User: How does a binder grip a surface where exposed hydrophobic side chains lie among charged ones, next to a strand with backbone groups available for hydrogen bonding? That is the problem at this site on D-ribose pyranase from Mycoplasmopsis pulmonis.

Target: MYNQDFQIINTTLNETLSRIQTNQKIVVCDPYFPIPVGANILDLSLIANVPSFKQLMFLIIENLHIKALVLSNEIKEHNYDYLAYLISSKLPISLSNNFEEFKYLSSQNDVVLYVRVGELTPFSNTIVVAGKA

Starting minibinder: SEEEFRRFARRLRRRIRRLFREGKIKEELKEVLLKSVEHAKNGEQLDIIEKIIKAFENGEYTNDQVFKN

Structure prediction before any mutation:
């Protein structure tokens, strides 16, 4: 059978990526992240660590022009592998001062979708800021 | 093998320190990369770190593009 192994087939995610405007945001988050009440949620968590943070971030990076990624500062001490992975994307990375500021930034009305993944590694949360198409 | 893994890690640490000495990365990024090597559990994780190192070595990436703001 033909097809690329990493093509997004999820309808909600595809629709979001096709409609998102410059400076709007997608939050990719772990199962324990406090998503705001009333938010637009795509819950992809299935079992522990599935889908992984890397799997989801890879797909978004390949299918969206990204202006910046925002991470919480704590990732530097608690999640070296995913921080290195995101640095390898060569996208601009901004670190919030701490997780409380990350939560504040992730709760603003410019966030169009929260994507929950199964990743249990601490601080596997990223704000994706859309750039120009 | 385990020995090849350790040798690969040593080479990466040397290259990271060289990038810092040459002014191509700042101290914060140096420490992040060294920590990443230290905690790497397999060759795939080291390959990701090498990709970053190569990008700085080749001028394809600059420190100002990482940890912006």
């Amino acid at each position: 059978m033909y097809n690329q192994d990493f093509q997004i087939i999820n309808t909600t995610l595809n629709e979001t990526l096709s409609r998102i405007q410059t400076n709007q945001k997608i939050v990719v988050c772990d199962p324990y992240f406090p998503i705001p009440v009333g938010a637009n949620i795509l819950d992809l968590s299935l079992i522990a660590n599935v889908p992984s943070f890397k799997q989801l971030m890879f797909l978004i990076i390949e299918n969206l022009h990204i202006k910046a990624l925002v991470l919480s500062n704590e990732i530097k001490e608690h999640n070296y592998d995913y921080l290195a992975y995101l640095i390898s994307s060569k996208l601009p990375i901004s670190l919030s001062n701490n997780f409380e500021e990350f939560k504040y930034l992730s709760s603003q009305n410019d966030v169009v979708l929260y994507v929950r993944v199964g990743e249990l590694t601490p601080f596997s949360n990223t704000i994706v800021v859309a750039g120009k198409a | 093998s385990e020995e090849e893994f350790r040798r690969f890690a040593r080479r990466l640490r040397r290259r990271i320190r060289r990038l810092f000495r040459e002014g191509k990365i700042k101290e914060e990024l140096k420490e992040v990369l060294l920590k990443s090597v230290e905690h790497a559990k397999n060759g795939e994780q080291l390959d990701i770190i090498e990709k970053i190192i190569k990008a700085f070595e080749n001028g394809e990436y600059t420190n100002d593009q990482v940890f912006k703001n």

Model: It has to cover the nonpolar patches while leaving polar groups with partners or water. This 69-residue binder uses helix 2, helix 3 and its C-terminal loop. All structures here are computed, and every outcome is a prediction from a modelled interface, not a measurement. Each design is compared with the parent, the best design so far.

User: What does I48→E in binder helix 3 do?

Model: Predicted binding is much weaker. I48 rests against target A84 and Y85, whereas the glutamate design cannot be placed with confidence. Burying a carboxylate on that largely nonpolar patch is probably costly.

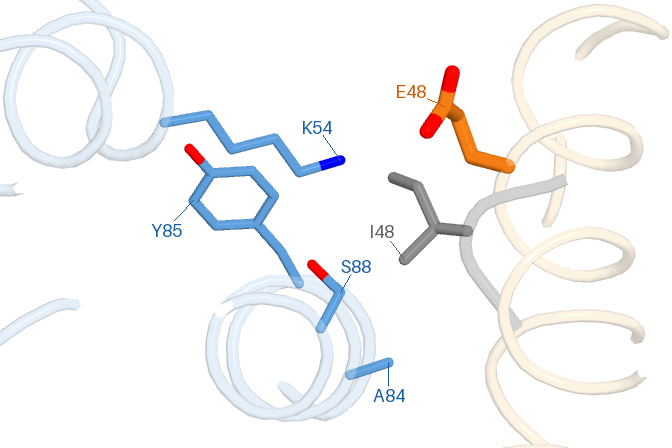
I48→E is shown near target K54, A84, Y85 and S88, with the old side chain gray, the new one orange and target residues blue. The close-ups each come from a single predicted structure, whose polar contacts are dashed; the text counts only contacts that most of the models share.

User: And Y61→V with F67→M, in the terminal loop?

Model: The pair is predicted to be strongly deleterious. Y61 hydrogen-bonds to the backbone of target I87 and L91 and lies against I87 and K90, while F67 covers target I93 and L95. No reliable binding geometry remains. Losing either ring, or the hydroxyl, could be responsible.

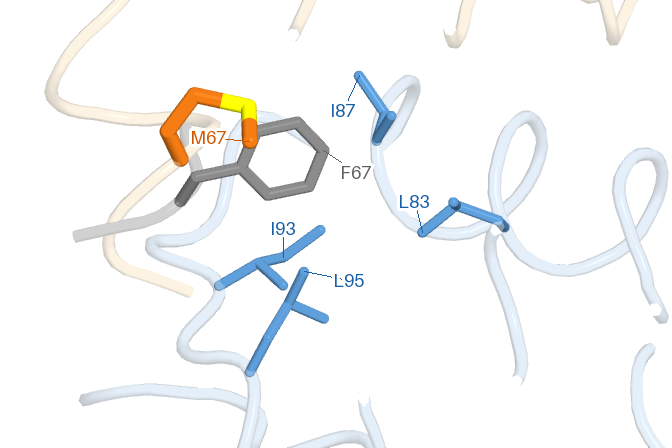
F67→M is overlaid on the parent's pose beside target L83, I87, I93 and L95.

User: What about K51→E and I52→N in helix 3?

Model: The modelled interface deteriorates sharply, and its arrangement becomes uncertain. K51 only grazes target S88, but I52 nestles against target A84, I87 and S88. A polar amide replacing that hydrocarbon is the likelier cause, though the substitutions are not separated.

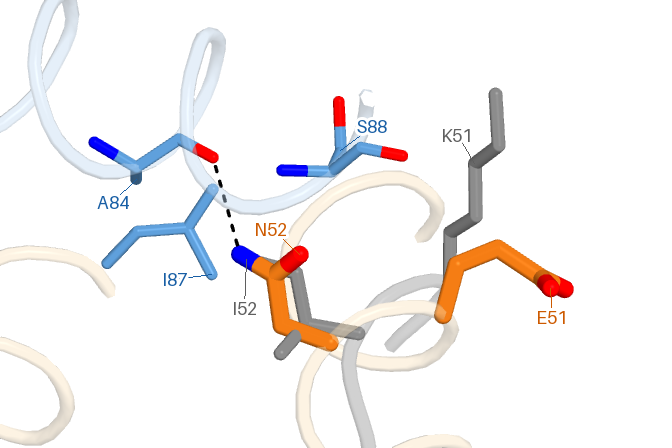
K51→E and I52→N appear with target A84, I87 and S88.

User: How does L29→R in helix 2 fare with K68→D in the loop?

Model: The predicted effect is negative. In the parent, L29 brushes target I87, and K68 makes a main-chain hydrogen bond with target I93. This design has no dependable placement, so neither charge change can be singled out.

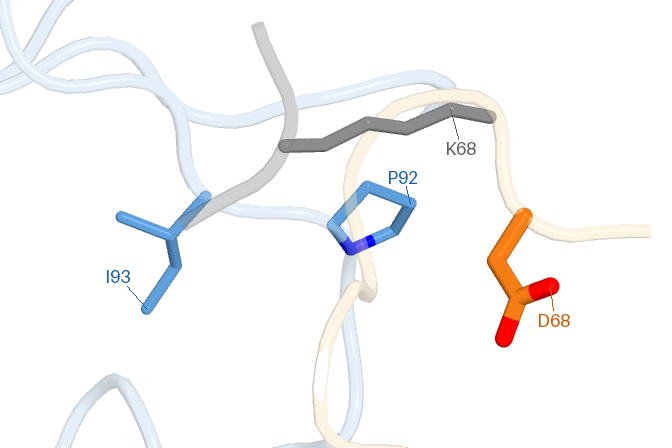
K68→D is superimposed on the parent's pose near target P92 and I93.

User: And Q45→H in helix 3?

Model: It is predicted to impair binding, so the starting design remains the parent. Q45 lies against target D81, and with histidine the binder's position is uncertain. The ring may fit less easily than a flexible amide.

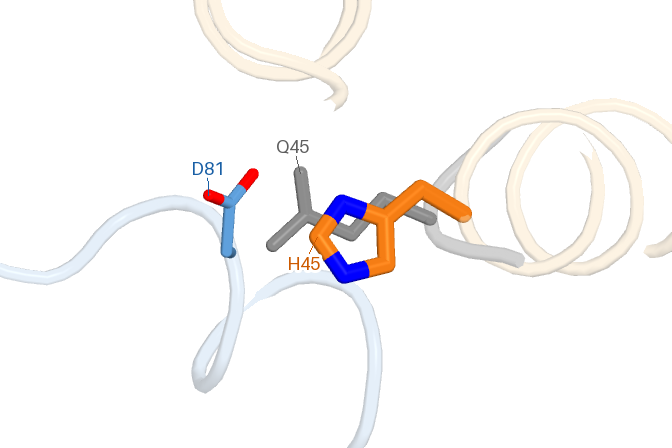
Q45→H is drawn beside target D81.

User: What happens with K68→P in the loop?

Model: The modelled interface improves greatly, and this design becomes the parent. P68 leans on target S94. The backbone hydrogen bond from binder position 68 to target I93 disappears, but binder Q65 now makes one to that residue. Binder A55 also gains contact with target K90, and Y61 with target L91. Proline lacks an amide hydrogen and restricts the backbone, which may settle the loop into a better alignment along the target strand.

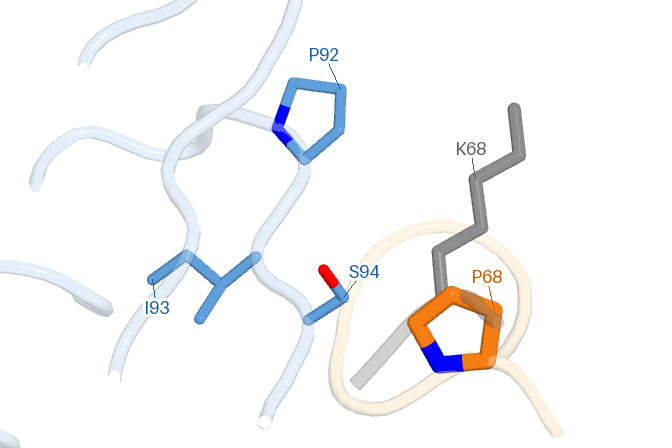
K68→P appears alongside target P92, I93 and S94.

User: With P68 in place, what do the loop substitutions Q65→I and V66→Q do?

Model: Predicted binding is far weaker, with no trustworthy arrangement. In the parent, Q65 pairs with the backbone of target I93, and V66 touches target I87. Branching at 65 might disturb the pairing, or glutamine at 66 might suit its nonpolar neighbour poorly.

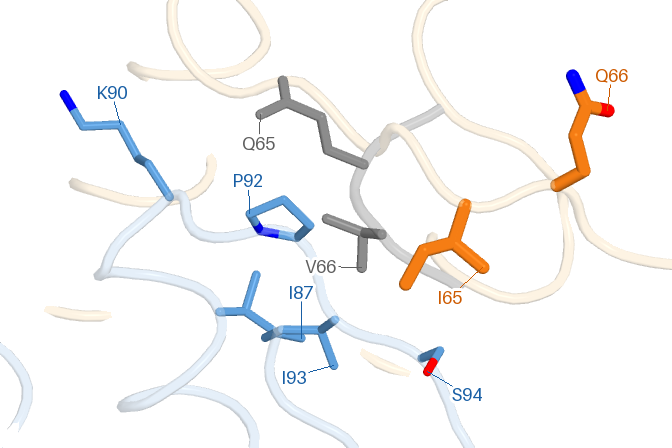
Q65→I and V66→Q are overlaid on the parent's pose with target I87, K90, P92, I93 and S94.

User: What about E28→W in helix 2?

Model: The predicted effect is strongly negative. Tryptophan still touches target K76 and reaches L95, but loses the salt bridge to K76. Binder V32, S36 and H39 gain interactions with target Y80 or D81, while binder Q45 leaves target D81 and I48 leaves target A84. The additions apparently cannot repay the lost charge pair and helix 3 contacts.

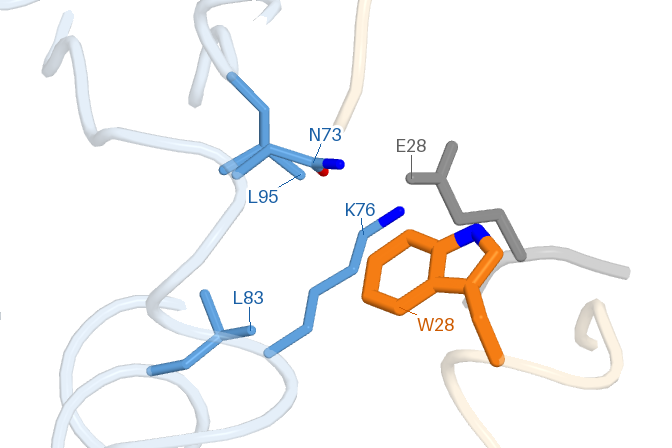
E28→W is shown among target N73, K76, L83 and L95.

User: And H39→M, further along that helix?

Model: It is predicted to impair binding severely. H39 sits against target Y80, and the methionine design finds no convincing placement. A flexible chain may be a poor replacement for contact between rings.

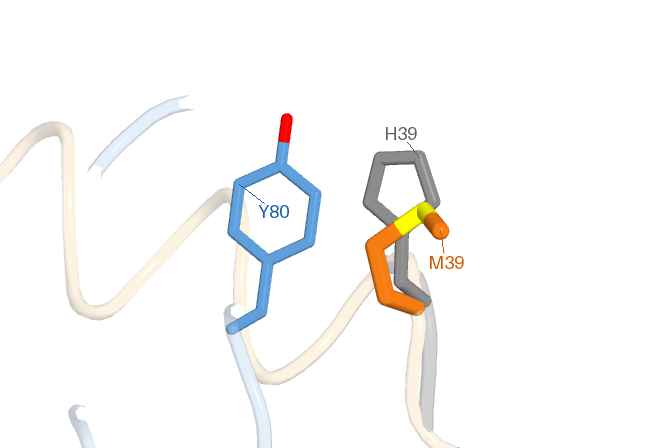
H39→M is laid onto the parent's pose beside target Y80.

User: How does F67→R in the loop fare?

Model: The modelled interface deteriorates greatly, leaving the binder's position unresolved. In this parent, F67 contacts target L83, I93 and L95 and shares a backbone hydrogen bond with I93. Arginine would bring a charge into that hydrophobic cluster, probably at a high cost in lost hydration.

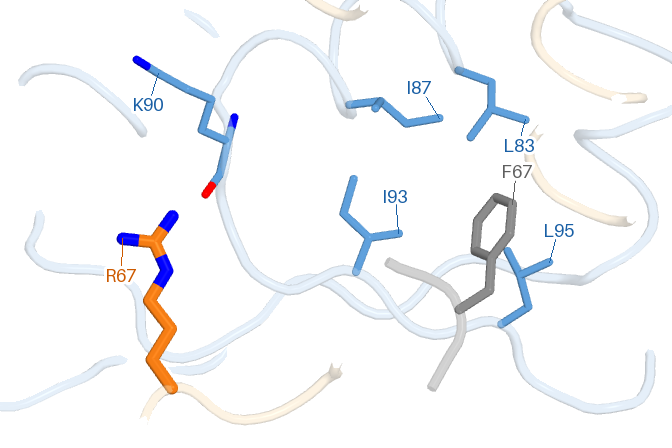
F67→R is overlaid on the parent's pose near target L83, I87, K90, I93 and L95.

User: And F67→Y?

Model: This too is predicted to be strongly deleterious, with no reliable complex. Tyrosine keeps the ring that meets target L83, I93 and L95, suggesting that its added hydroxyl lacks either room or a partner.

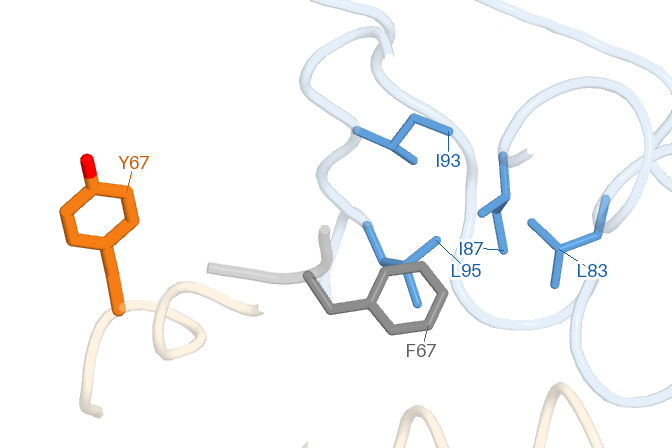
F67→Y is superimposed on the parent's pose among target L83, I87, I93 and L95.

User: What does H39→V in helix 2 do?

Model: Predicted binding is much weaker. Valine still touches target Y80, but binder E28 stops packing against target K76, and binder Y61 loses its hydrogen bond to target I87. The shorter, branched side chain may shift how the whole binder sits.

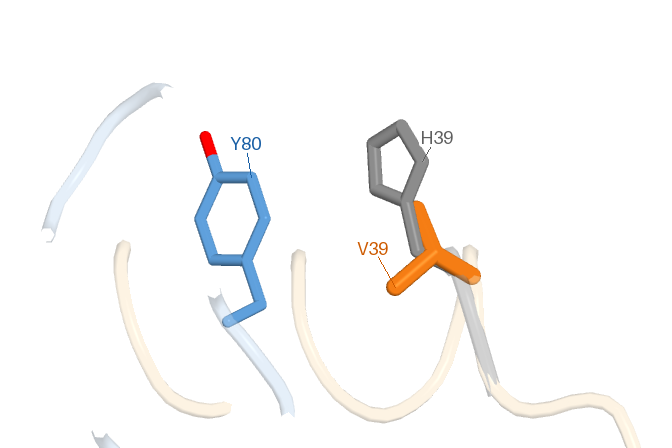
H39→V is drawn next to target Y80.

User: What about V32→I together with H39→K in that helix?

Model: The predicted effect is large and negative. Parent V32 meets target K76 and L83, and H39 meets target Y80, but the new contacts cannot be trusted. Losing histidine fits the other results at 39, although extra bulk at 32 may contribute.

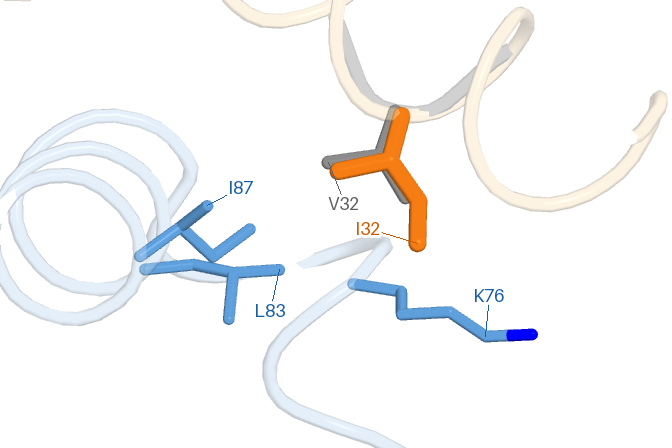
V32→I is laid onto the parent's pose with target K76, L83 and I87.

User: And Q65→M in the loop?

Model: It is predicted to be deleterious. Methionine preserves the backbone hydrogen bond to target I93, and binder Y61 even gains one to the backbone of target K90. The contacts do not explain this result.

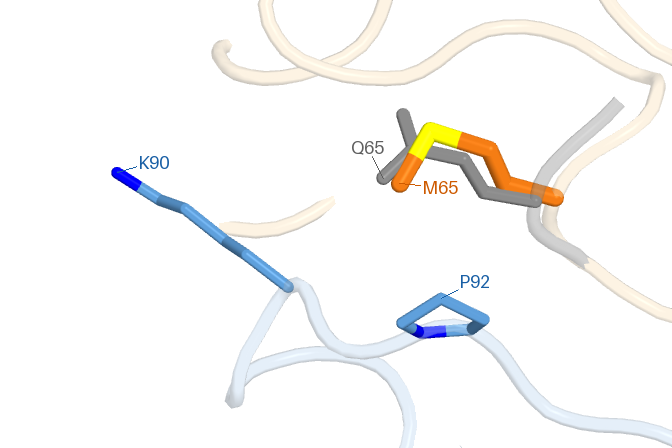
Q65→M appears near target K90 and P92.

User: How does L29→V in helix 2 turn out?

Model: The modelled interface deteriorates badly, and no placement is dependable. L29 only skims target I87, so that contact explains little. Leucine may instead support the binder's own fold, and valine is generally less suited to helices.

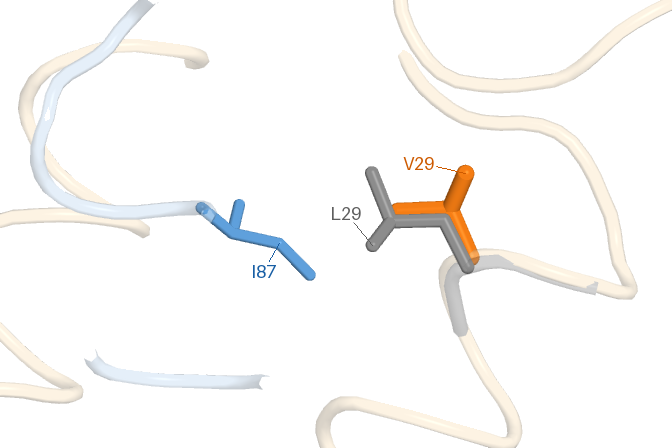
L29→V is overlaid on the parent's pose beside target I87.

User: What about R6→E in helix 1 with I48→T in helix 3?

Model: The pair is predicted to be beneficial, and both join P68 in the parent. Position 6 has no persistent target contact before or after, while T48 keeps isoleucine's contact with target A84. Unlike glutamate at 48, threonine is branched and uncharged, which may explain why it fits. The contacts do not reveal which substitution brings the gain.

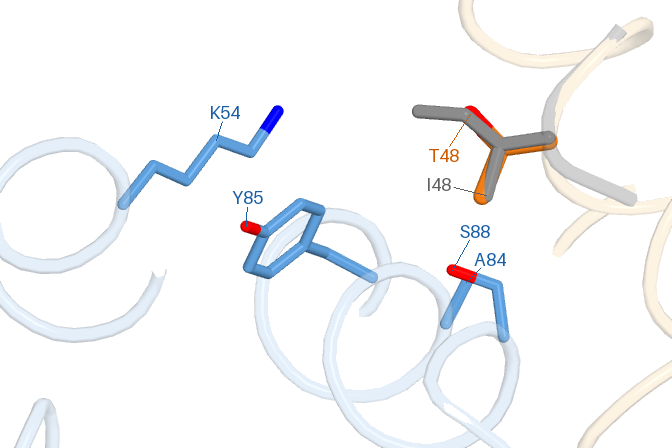
I48→T is shown with target K54, A84, Y85 and S88.

User: On that parent, what does K35→F in helix 2 do?

Model: It is predicted to impair binding greatly. K35 forms a salt bridge with target E77 and lies along target Y80, whereas the new design has no well-defined position. Phenylalanine offers nonpolar surface but no charge, so the missing salt bridge is a plausible cause.

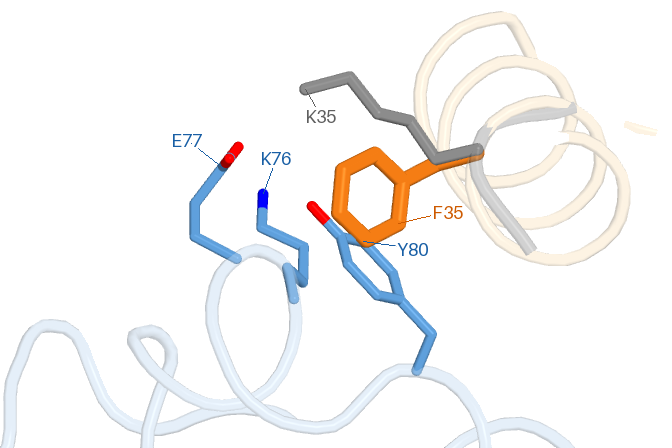
K35→F is superimposed on the parent's pose near target K76, E77 and Y80.

User: And its neighbour, S36→I?

Model: Predicted binding is stronger, and the substitution is kept. Serine scarcely reaches target Y80 and A84, while isoleucine fits against both, probably covering more nonpolar surface. The gain comes despite binder V32 and F67 losing contact with target L83, and binder V66 with target I87.

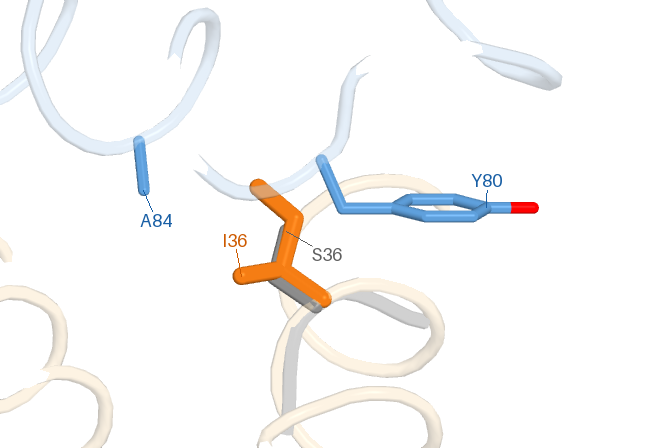
S36→I is drawn beside target Y80 and A84.

User: Which design is best overall?

Model: The one carrying R6→E, S36→I, I48→T and K68→P. Its interface is modelled with confidence, and its predicted binding is far stronger than the starting design's.

Final sequence: SEEEFERFARRLRRRIRRLFREGKIKEELKEVLLKIVEHAKNGEQLDTIEKIIKAFENGEYTNDQVFPN

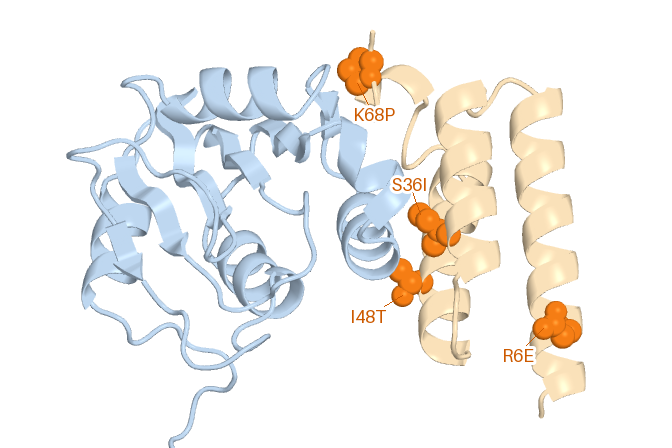
The whole final complex shows the target in pale blue and the binder in pale orange, with side chains that differ from the start as orange spheres.

User: So what does this target want from a binder?

Model: The predictions favor a mostly nonpolar centre bordered by charge pairs. Binder I36, T48 and I52 gather around target A84, with I52 extending to I87 and S88. Binder K35, I36 and H39 surround target Y80, and histidine outperforms every replacement tried at 39. Binder E28, K35 and E60 pair with target K76, E77 and K90 respectively, although E60 is never varied.

In the loop, they favor Y61 for its hydrogen bonds to the target backbone, phenylalanine at 67 against target I93 and L95, and proline at 68 beside target S94, with the main chain of binder Q65 and F67 bonded to target I93.

They argue against trading the charges at 28 or 35 for aromatic rings, putting glutamate at 48, or adding a charge or hydroxyl at 67. Even L29, with so little target contact, is best left as leucine.